# Tuning a minibinder against YybR

The surface that this binder covers on YybR, a putative HTH-type transcriptional regulator from Pseudomonadota, has two characters. One part consists of helices rich in charged side chains, the other of strands and a loop rich in alanine, valine and proline.

Target sequence: MARRDAAEKLIADWGRGNVLAAECPSRAVLGHLTSRWGTLVMVALATGPHRFAQLRRRIGGVSERMLSQVLKDLEADGFVLREARAVVPPHVDYSLTPLGEEAAVHVIALVGWIEENLPRIPHARADAAGTAV

Starting binder, 78 residues: MVEVSKYFKVAFAYYYQMAKKNGKLDEDDVDILLGEFFFASKEELEAFKKYIKENYIAKSKAYAQTLLKLIKFVEENL

Folding the sequences together gives this model.
């Protein structure tokens, strides 16, 4: 009840538009933060700076193409800082900006809630029961 | 007119030395270069190709061709 009222109030109080509207500019940013790889990059970088290869190893299943695209999107949004260091050996460090650290709090809260509540989520419970299907 | 950054000038020189030492770019170096090329803009990729041709074909045709093949792969998968 209070959460429903809060959601309606949130939509009404947004001065730029409604996130449920197709043209709402918040939807692009939301999509970057909540995409499969965007979420995982935000979680990883919340623990500190990473090299590209470190991110690729920590985030199982991501390709070079997908990781680069996600990092581009998050950098363009202002959440990720990319520092290319012209030293020997050369390297690039990826880290969260202060704005990115603020966003990561919310992303981590969502991931944490999911992990904490996996037993209550019917799809995860079916998999946890160990059926072949 | 995008110019090749100092980072990339250092990187191309470093990987040239590693390829010379090892006889080829190793898998980790290829992965790093692919990530950097995927991150680059189309304008940057054109600048890289020009820079590689001007600075590395005479030094090592094999190294220059390897880099150009990586950039071509990236361009085909954008």
């Amino acid at each position: 009840m209070a959460r429903r009222d809060a959601a309606e109030k949130l939509i009404a109080d947004w001065g730029r538009g409604n996130v449920l509207a197709a043209e709402c500019p918040s939807r692009a940013v939301l999509g970057h933060l909540t995409s499969r790889w965007g979420t995982l990059v935000m979680v990883a970088l919340a623990t500190g700076p990473h090299r590209f290869a470190q991110l690729r190893r920590r985030i199982g299943g991501v390709s070079e193409r997908m990781l680069s695209q996600v990092l581009k999107d998050l950098e363009a949004d202002g959440f990720v800082l990319r520092e290319a260091r012209a030293v020997v050996p050369p390297h690039v460090d990826y880290s969260l900006t202060p704005l990115g650290e603020e966003a990561a709090v919310h992303v981590i809260a969502l991931v944490g809630w999911i992990e904490e509540n996996l037993p209550r989520i019917p799809h995860a419970r079916a998999d946890a029961a160990g059926t072949a299907v | 007119m995008v110019e090749v950054s100092k980072y990339f000038k250092v990187a191309f020189a470093y990987y040239y030395q590693m390829a010379k030492k090892n006889g080829k770019l190793d898998e980790d170096d290829v992965d790093i270069l692919l990530g950097e090329f995927f991150f680059a803009s189309k304008e940057e990729l054109e600048a890289f190709k020009k820079y590689i041709k001007e600075n590395y074909i005479a030094k090592s045709k094999a190294y220059a061709q390897t880099l150009l093949k990586l950039i071509k792969f990236v361009e085909e998968n954008l």

At the start, the binder's helix 1 lies along the target's strands and loop, from Ala84 to Val92. Its helix 2 meets the target's Glu64 to Lys72 stretch and Arg82. All structures here are predictions, and each outcome is a computer's judgement of a modelled interface, not a measurement.

Each mutant carries several changes to the binder and is compared with the running best, initially the starting design.

## 1. Y7L/D31Y

Predicted affinity falls sharply with Y7L/D31Y, and the binder cannot be placed reliably. In helix 1, Tyr7 had covered the target's Ala84 to Ala86 and Pro90 to Val92, a broad patch that leucine may be too small to span. Replacing Asp31 in helix 2 removes a negative charge near the target's Glu64, but any benefit is hidden.

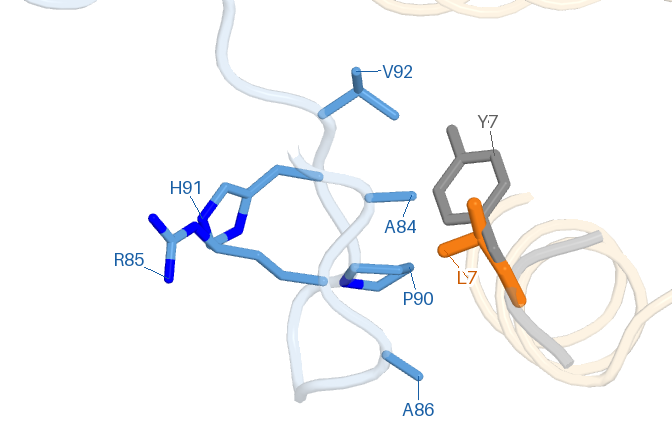
Y7L beside Ala86, Pro90 and Val92, with the old side chain gray, the new one orange and target residues blue. The close-ups each come from a single predicted structure, whose polar contacts are dashed; the text counts only contacts that most of the models share.

## 2. K6R/Y14L/F39W

K6R/Y14L/F39W is predicted to be very harmful, leaving no credible complex. In helix 1, Lys6 had touched the target's Ala86, and Tyr14 its loop from Val88 to Pro90. Phe39 in helix 2 had rested against the target's Leu71, Lys72 and Arg82. Losing a ring at 14 or enlarging one at 39 could each spoil the fit.

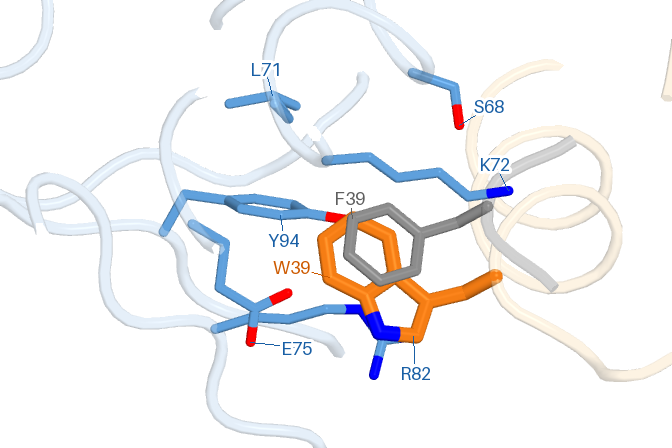
F39W near the target's Leu71, Lys72 and Arg82.

## 3. Y14I/G35Y/F39M

With Y14I/G35Y/F39M, predicted affinity drops steeply and the binder's position becomes uncertain. The rings at 14 and 39 both go. Gly35 in helix 2 had been close enough for a backbone hydrogen bond to the target's Ser68, so there may be little room there for tyrosine.

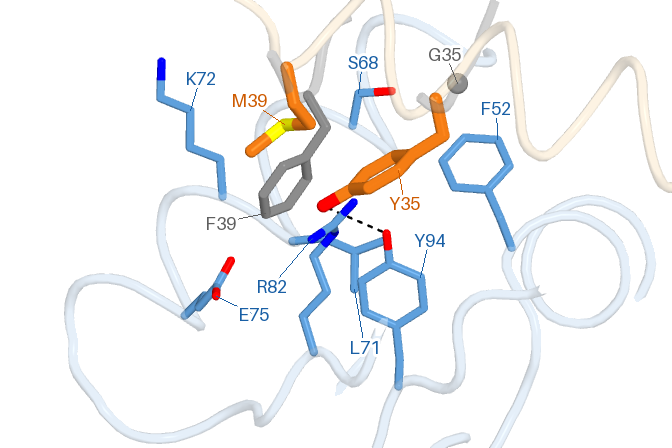
F39M and G35Y near the target's Phe52, Ser68 and Lys72.

## 4. I32N/F39Y

Predicted affinity rises sharply with I32N/F39Y. In helix 2, Ile32 had no stable partner, whereas Asn32 hydrogen bonds to the backbone of the target's Ala53. Tyr39 stays against the target's Lys72 and Arg82, leaves Leu71, and adds a hydrogen bond to Glu75, which phenylalanine's side chain cannot make.

The binder's Asp28 and Asp31 also settle against the target's Ala53, and its Val10 reaches Pro90, while its Gly35 loses the bond to Ser68. The new hydrogen bonds plausibly drive the gain, though their shares are unknown. This mutant becomes the running best.

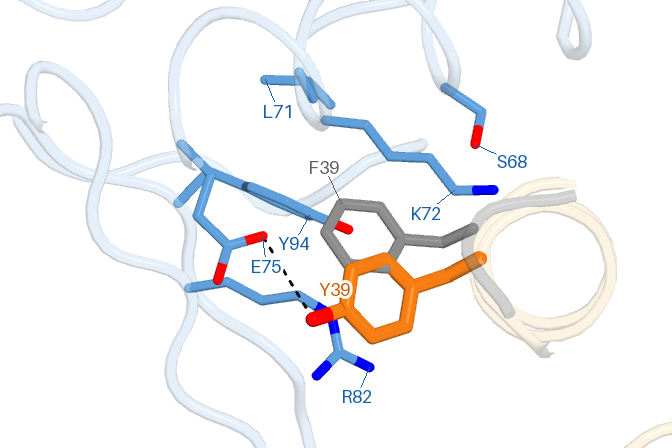
F39Y near the target's Lys72, Glu75 and Arg82.

## 5. F38L/Y39N

F38L/Y39N leaves predicted affinity about level. In helix 2, Leu38 reproduces Phe38's contacts with the target's Glu64, Arg65 and Ser68, and its backbone bond to Lys72. Asn39 retains only the target's Arg82. The binder's Asp31 loses a salt bridge to the target's Arg56, while its Tyr14 gains contact with Val88. These losses cost surprisingly little, suggesting that Tyr39 is not indispensable. The running best stays.

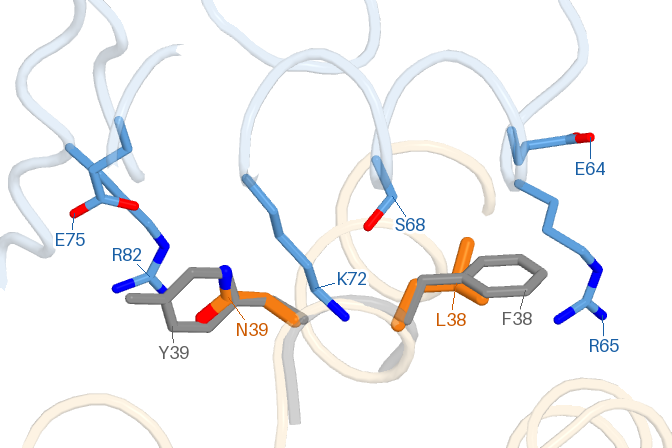
F38L and Y39N near the target's Arg65, Lys72 and Arg82.

## 6. F48I/I57E

F48I/I57E is predicted to be helpful. Both positions lie in helix 3, and neither touches the target consistently before or after. The binder's Tyr14 gains the target's Val88, and its Val10 loses Pro90. The contacts do not explain the improvement, though an effect on the binder's own fold is possible. Both changes are carried forward.

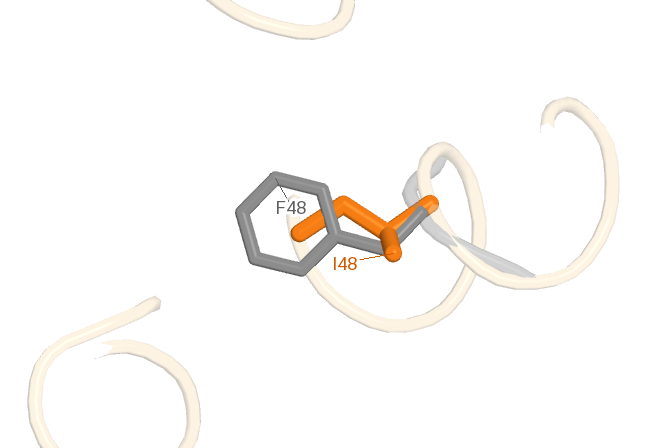
F48I, with no target residue close enough to be drawn.

## 7. Y14L/Y39D

Predicted affinity plunges for Y14L/Y39D, and no dependable binding arrangement emerges. Tyr14's ring is taken from the target's loop prolines. Aspartate at 39 replaces a hydrogen-bond donor to the target's Glu75 with a charge that could repel it.

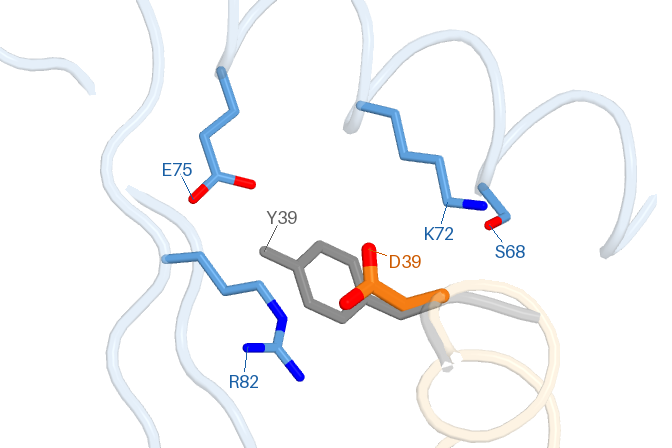
Y39D near the target's Lys72, Glu75 and Arg82.

## 8. E36N/F38Y

E36N/F38Y is predicted to be harmless, with no clear gain. In helix 2, Glu36 had formed a salt bridge with the target's Arg82 and touched Val92; Asn36 has just a hydrogen bond to that arginine. Tyr38 keeps Phe38's contacts. A neutral acceptor apparently suffices at 36, but neither change is kept.

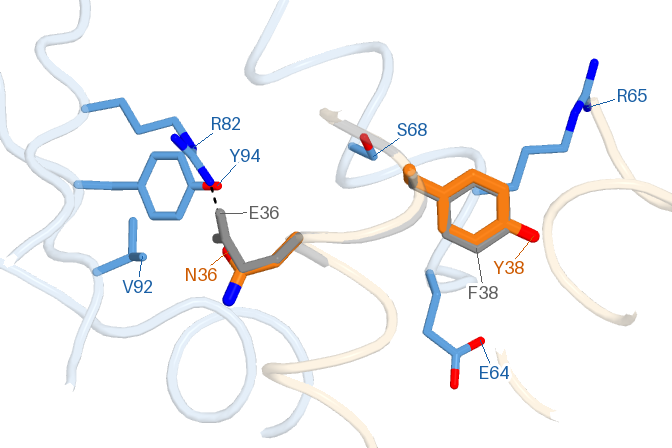
F38Y and E36N near the target's Glu64, Arg65 and Arg82.

## 9. V10L/E36R

V10L/E36R brings a large fall in predicted affinity, with no trustworthy placement. Arginine at 36 would face the target's Arg82, turning attraction into likely repulsion. In helix 1, leucine may also crowd the target's Ala86, which Val10 had touched.

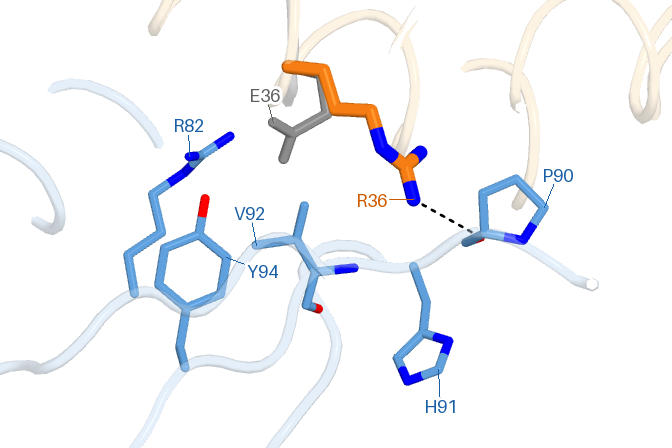
E36R near the target's Arg82 and Val92.

## 10. Y7R/D28W/Y39Q

The prediction for Y7R/D28W/Y39Q is strongly harmful, and the complex is left undefined. Position 7 trades its ring for a charge on a largely nonpolar patch. Replacing Asp28 in helix 2 rules out its salt bridge to the target's Arg57. Glutamine replaces Tyr39 beside the target's Glu75, though the earlier tolerance of asparagine makes that loss harder to blame.

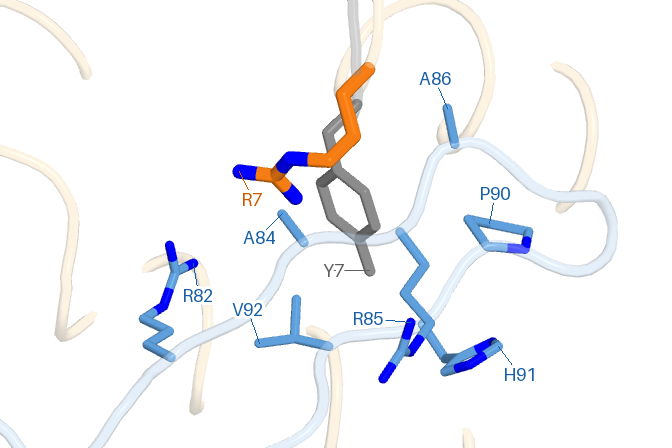
Y7R near the target's Ala84, Ala86 and Pro90.

## 11. Y7K/V10Y/Y14R

Predicted affinity collapses with Y7K/V10Y/Y14R, along with confidence in where the binder sits. Both helix 1 tyrosines become flexible, positive side chains, probably poor partners for the target's prolines and valines. Position 10 meanwhile adds bulk beside the target's Ala86.

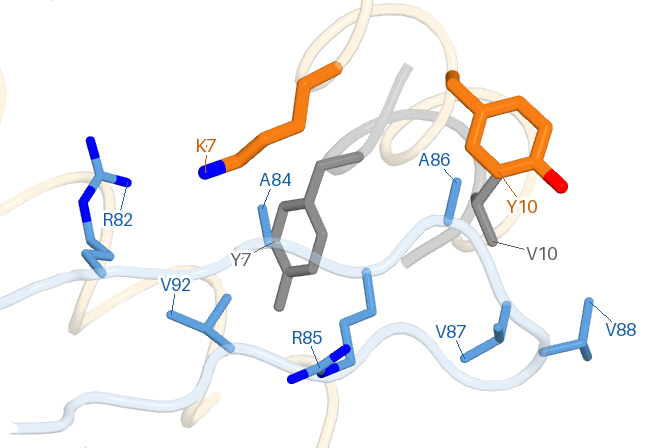
Y7K and V10Y near the target's Ala86, Val88 and Val92.

## 12. Y7F/D31E/E36N

Predicted affinity rises with Y7F/D31E/E36N. Phe7 covers the same patch as Tyr7, suggesting that the ring matters more than the hydroxyl. Glu31 keeps Asp31's contact with the target's Ala53 and salt bridge to Arg56. Being longer, it also touches the target's Glu64, although their like charges remain close.

Asn36 again gives up the target's Val92 and hydrogen bonds to Arg82. Since it appeared earlier in a neutral pair, the gain may lie with the other changes, but none is isolated. All three enter the running best.

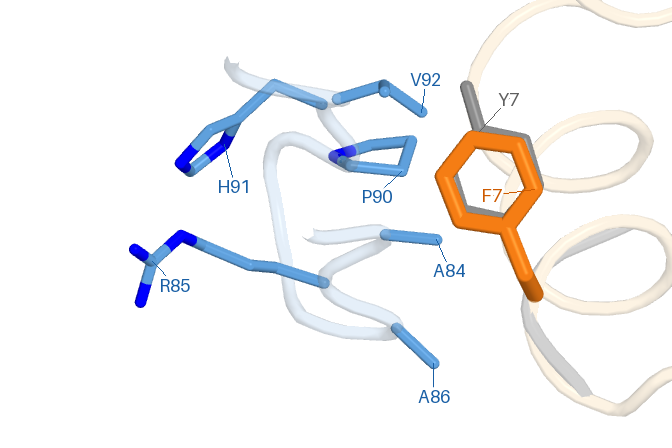
Y7F near the target's Ala86, Pro90 and Val92.

## 13. F7L/F73A

F7L/F73A is predicted to be harmful. Of the patch that Phe7 covered, Leu7 reaches only the target's Val92. In helix 4, Phe73 had grazed the target's Glu64, and alanine has no lasting contact. The shrunken footprint at 7 is the likelier cause, although losing Phe73 could also loosen the binder.

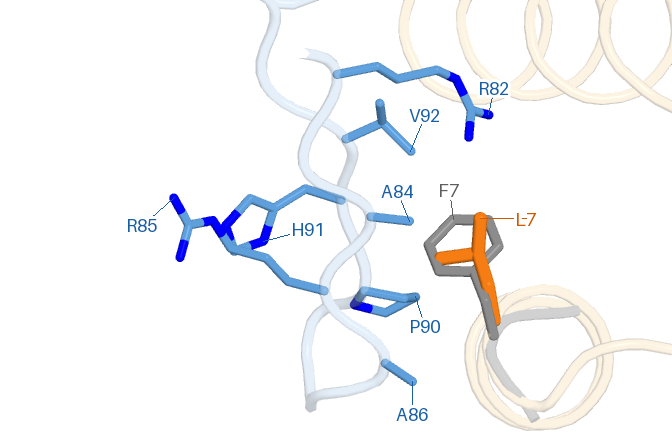
F7L near the target's Ala86, Pro90 and Val92.

## 14. A11V/F73Y

Predicted affinity holds steady with A11V/F73Y. In helix 1, Val11 touches the target's Pro90 just as alanine did. Tyr73 turns a glancing contact with the target's Glu64 into a hydrogen bond without net benefit, perhaps because water serves that glutamate equally well. The running best is unchanged.

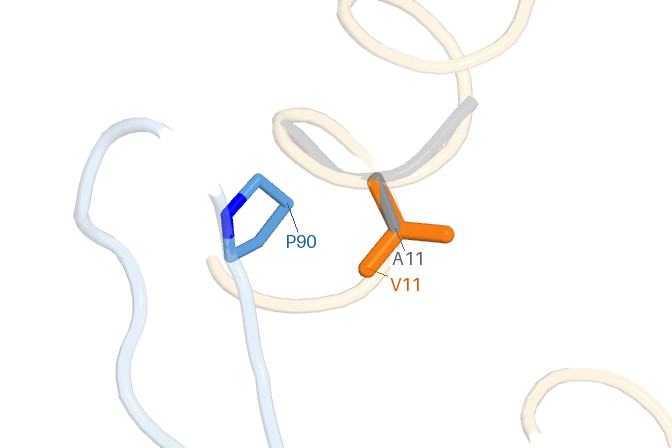
A11V beside the target's Pro90.

## 15. K6T/Y39E/N77L

For K6T/Y39E/N77L, predicted affinity falls a long way and no convincing complex forms. Glutamate at 39 puts an acid near the target's Glu75, a plausible source of repulsion. The other changes replace Lys6, which touched the target's Ala86, and Asn77 in helix 4, which had a backbone hydrogen bond to the target's Arg65.

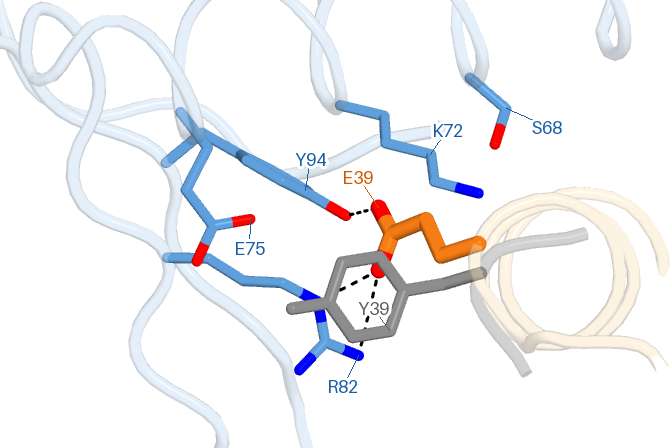
Y39E near the target's Lys72, Glu75 and Arg82.

## 16. A11W/Y14L

A11W/Y14L is predicted to be very harmful, despite some added contacts. Trp11 extends beyond the target's Pro90 to His91 and Val92 and hydrogen bonds to the backbone of Arg85. Leu14 keeps the target's Val88 and Pro90 but exchanges Pro89 for Val87. The binder's Tyr39 gains a backbone bond to the target's Lys72. The contacts alone do not explain the fall; tryptophan may strain the fit against the loop, or leucine may cover it poorly.

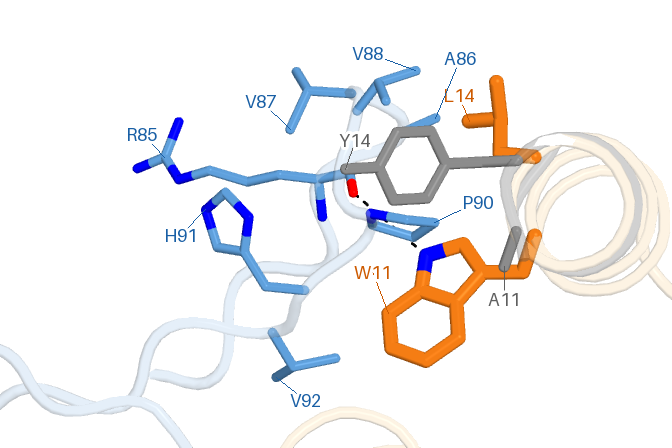
Y14L and A11W near the target's Arg85, Val88 and Pro90.

## 17. V10F/N32F/Y39D

V10F/N32F/Y39D sends predicted affinity far down, leaving the binder's placement unresolved. Asn32 had bonded to the backbone of the target's Phe52 and Ala53, which a phenylalanine side chain cannot do. Added bulk at 10 and an acid at 39 recur from earlier poor mutants, so the cause stays open.

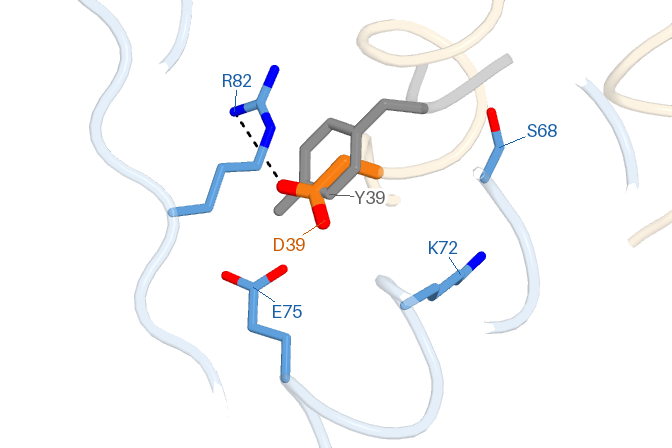
Y39D beside the target's Ser68, Lys72 and Glu75.

## 18. N32R/F38Y/F73M

A steep loss of predicted affinity follows N32R/F38Y/F73M. Arg32 gives up asparagine's backbone bonds and finds no regular partner, and the binder's Asp28 leaves the target's Ala53. Tyr38 stays against the target's Glu64, Arg65 and Ser68 but loses the backbone bond to Lys72, while Met73 drifts from Glu64. Because F38Y was tolerated earlier, position 32 is the leading suspect.

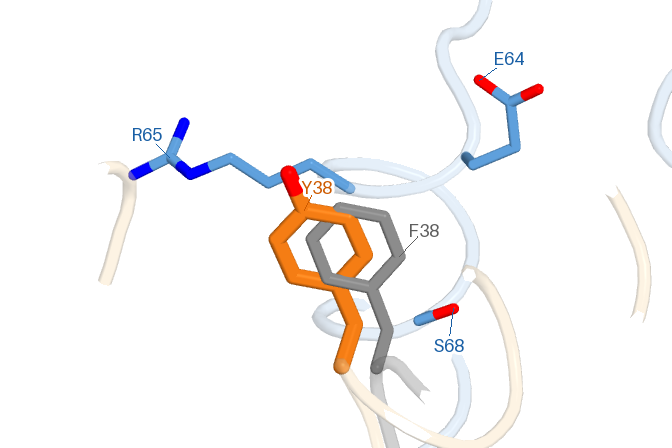
F38Y near the target's Glu64, Arg65 and Ser68.

## 19. A11G/F38I

With A11G/F38I, predicted affinity falls heavily and the binding geometry is in doubt. Glycine removes the methyl group that met the target's Pro90 and may weaken helix 1. Isoleucine branches near the backbone, so it may fit against the target's Glu64 and Arg65 less well than phenylalanine, tyrosine or leucine.

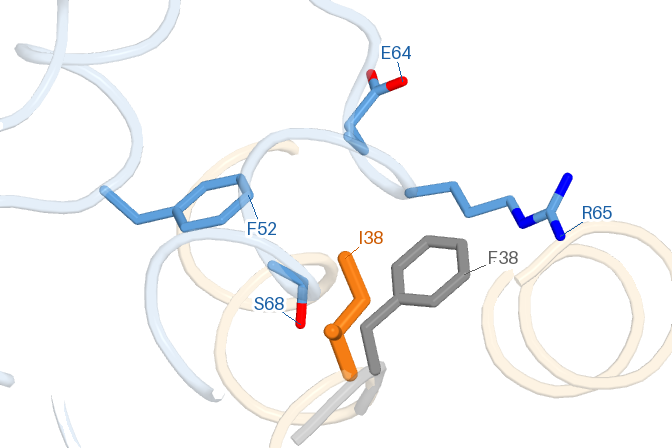
F38I near the target's Glu64, Arg65 and Ser68.

## What this target wants

The best design overall is mutant 12, carrying Y7F/D31E/I32N/E36N/F39Y/F48I/I57E. Its interface is modelled with confidence, and its predicted affinity is far above that of the start.

Final binder: MVEVSKFFKVAFAYYYQMAKKNGKLDEDDVENLLGNFFYASKEELEAIKKYIKENYEAKSKAYAQTLLKLIKFVEENL

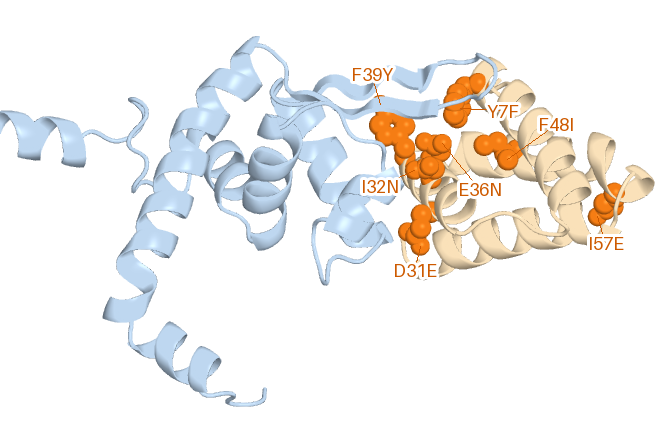
The final complex, with the target pale blue, the binder pale orange and side chains that differ from the start as orange spheres.

Since changes always came in groups, preferences at single positions are inferences. Along the target's strands and loop, the predictions favor aromatic rings at binder positions 7 and 14, with compact residues between them: valine at 10, and alanine or valine at 11.

In helix 2, they favor acids at 28 and 31 facing the target's Arg57 and Arg56, and asparagine at 32 to bond with the backbone of the target's Phe52 and Ala53. Position 36 accepts glutamate or asparagine opposite the target's Arg82. Position 38 can take phenylalanine, leucine or tyrosine. Tyrosine at 39 reaches the target's Glu75, though asparagine was tolerated in one pairing.

The predictions argue against leucine or positive charge at 7, losing the ring at 14, extra bulk at 10 or 35, and tryptophan or glycine at 11. They also discourage large residues at 32, arginine at 36, isoleucine at 38 and acids at 39.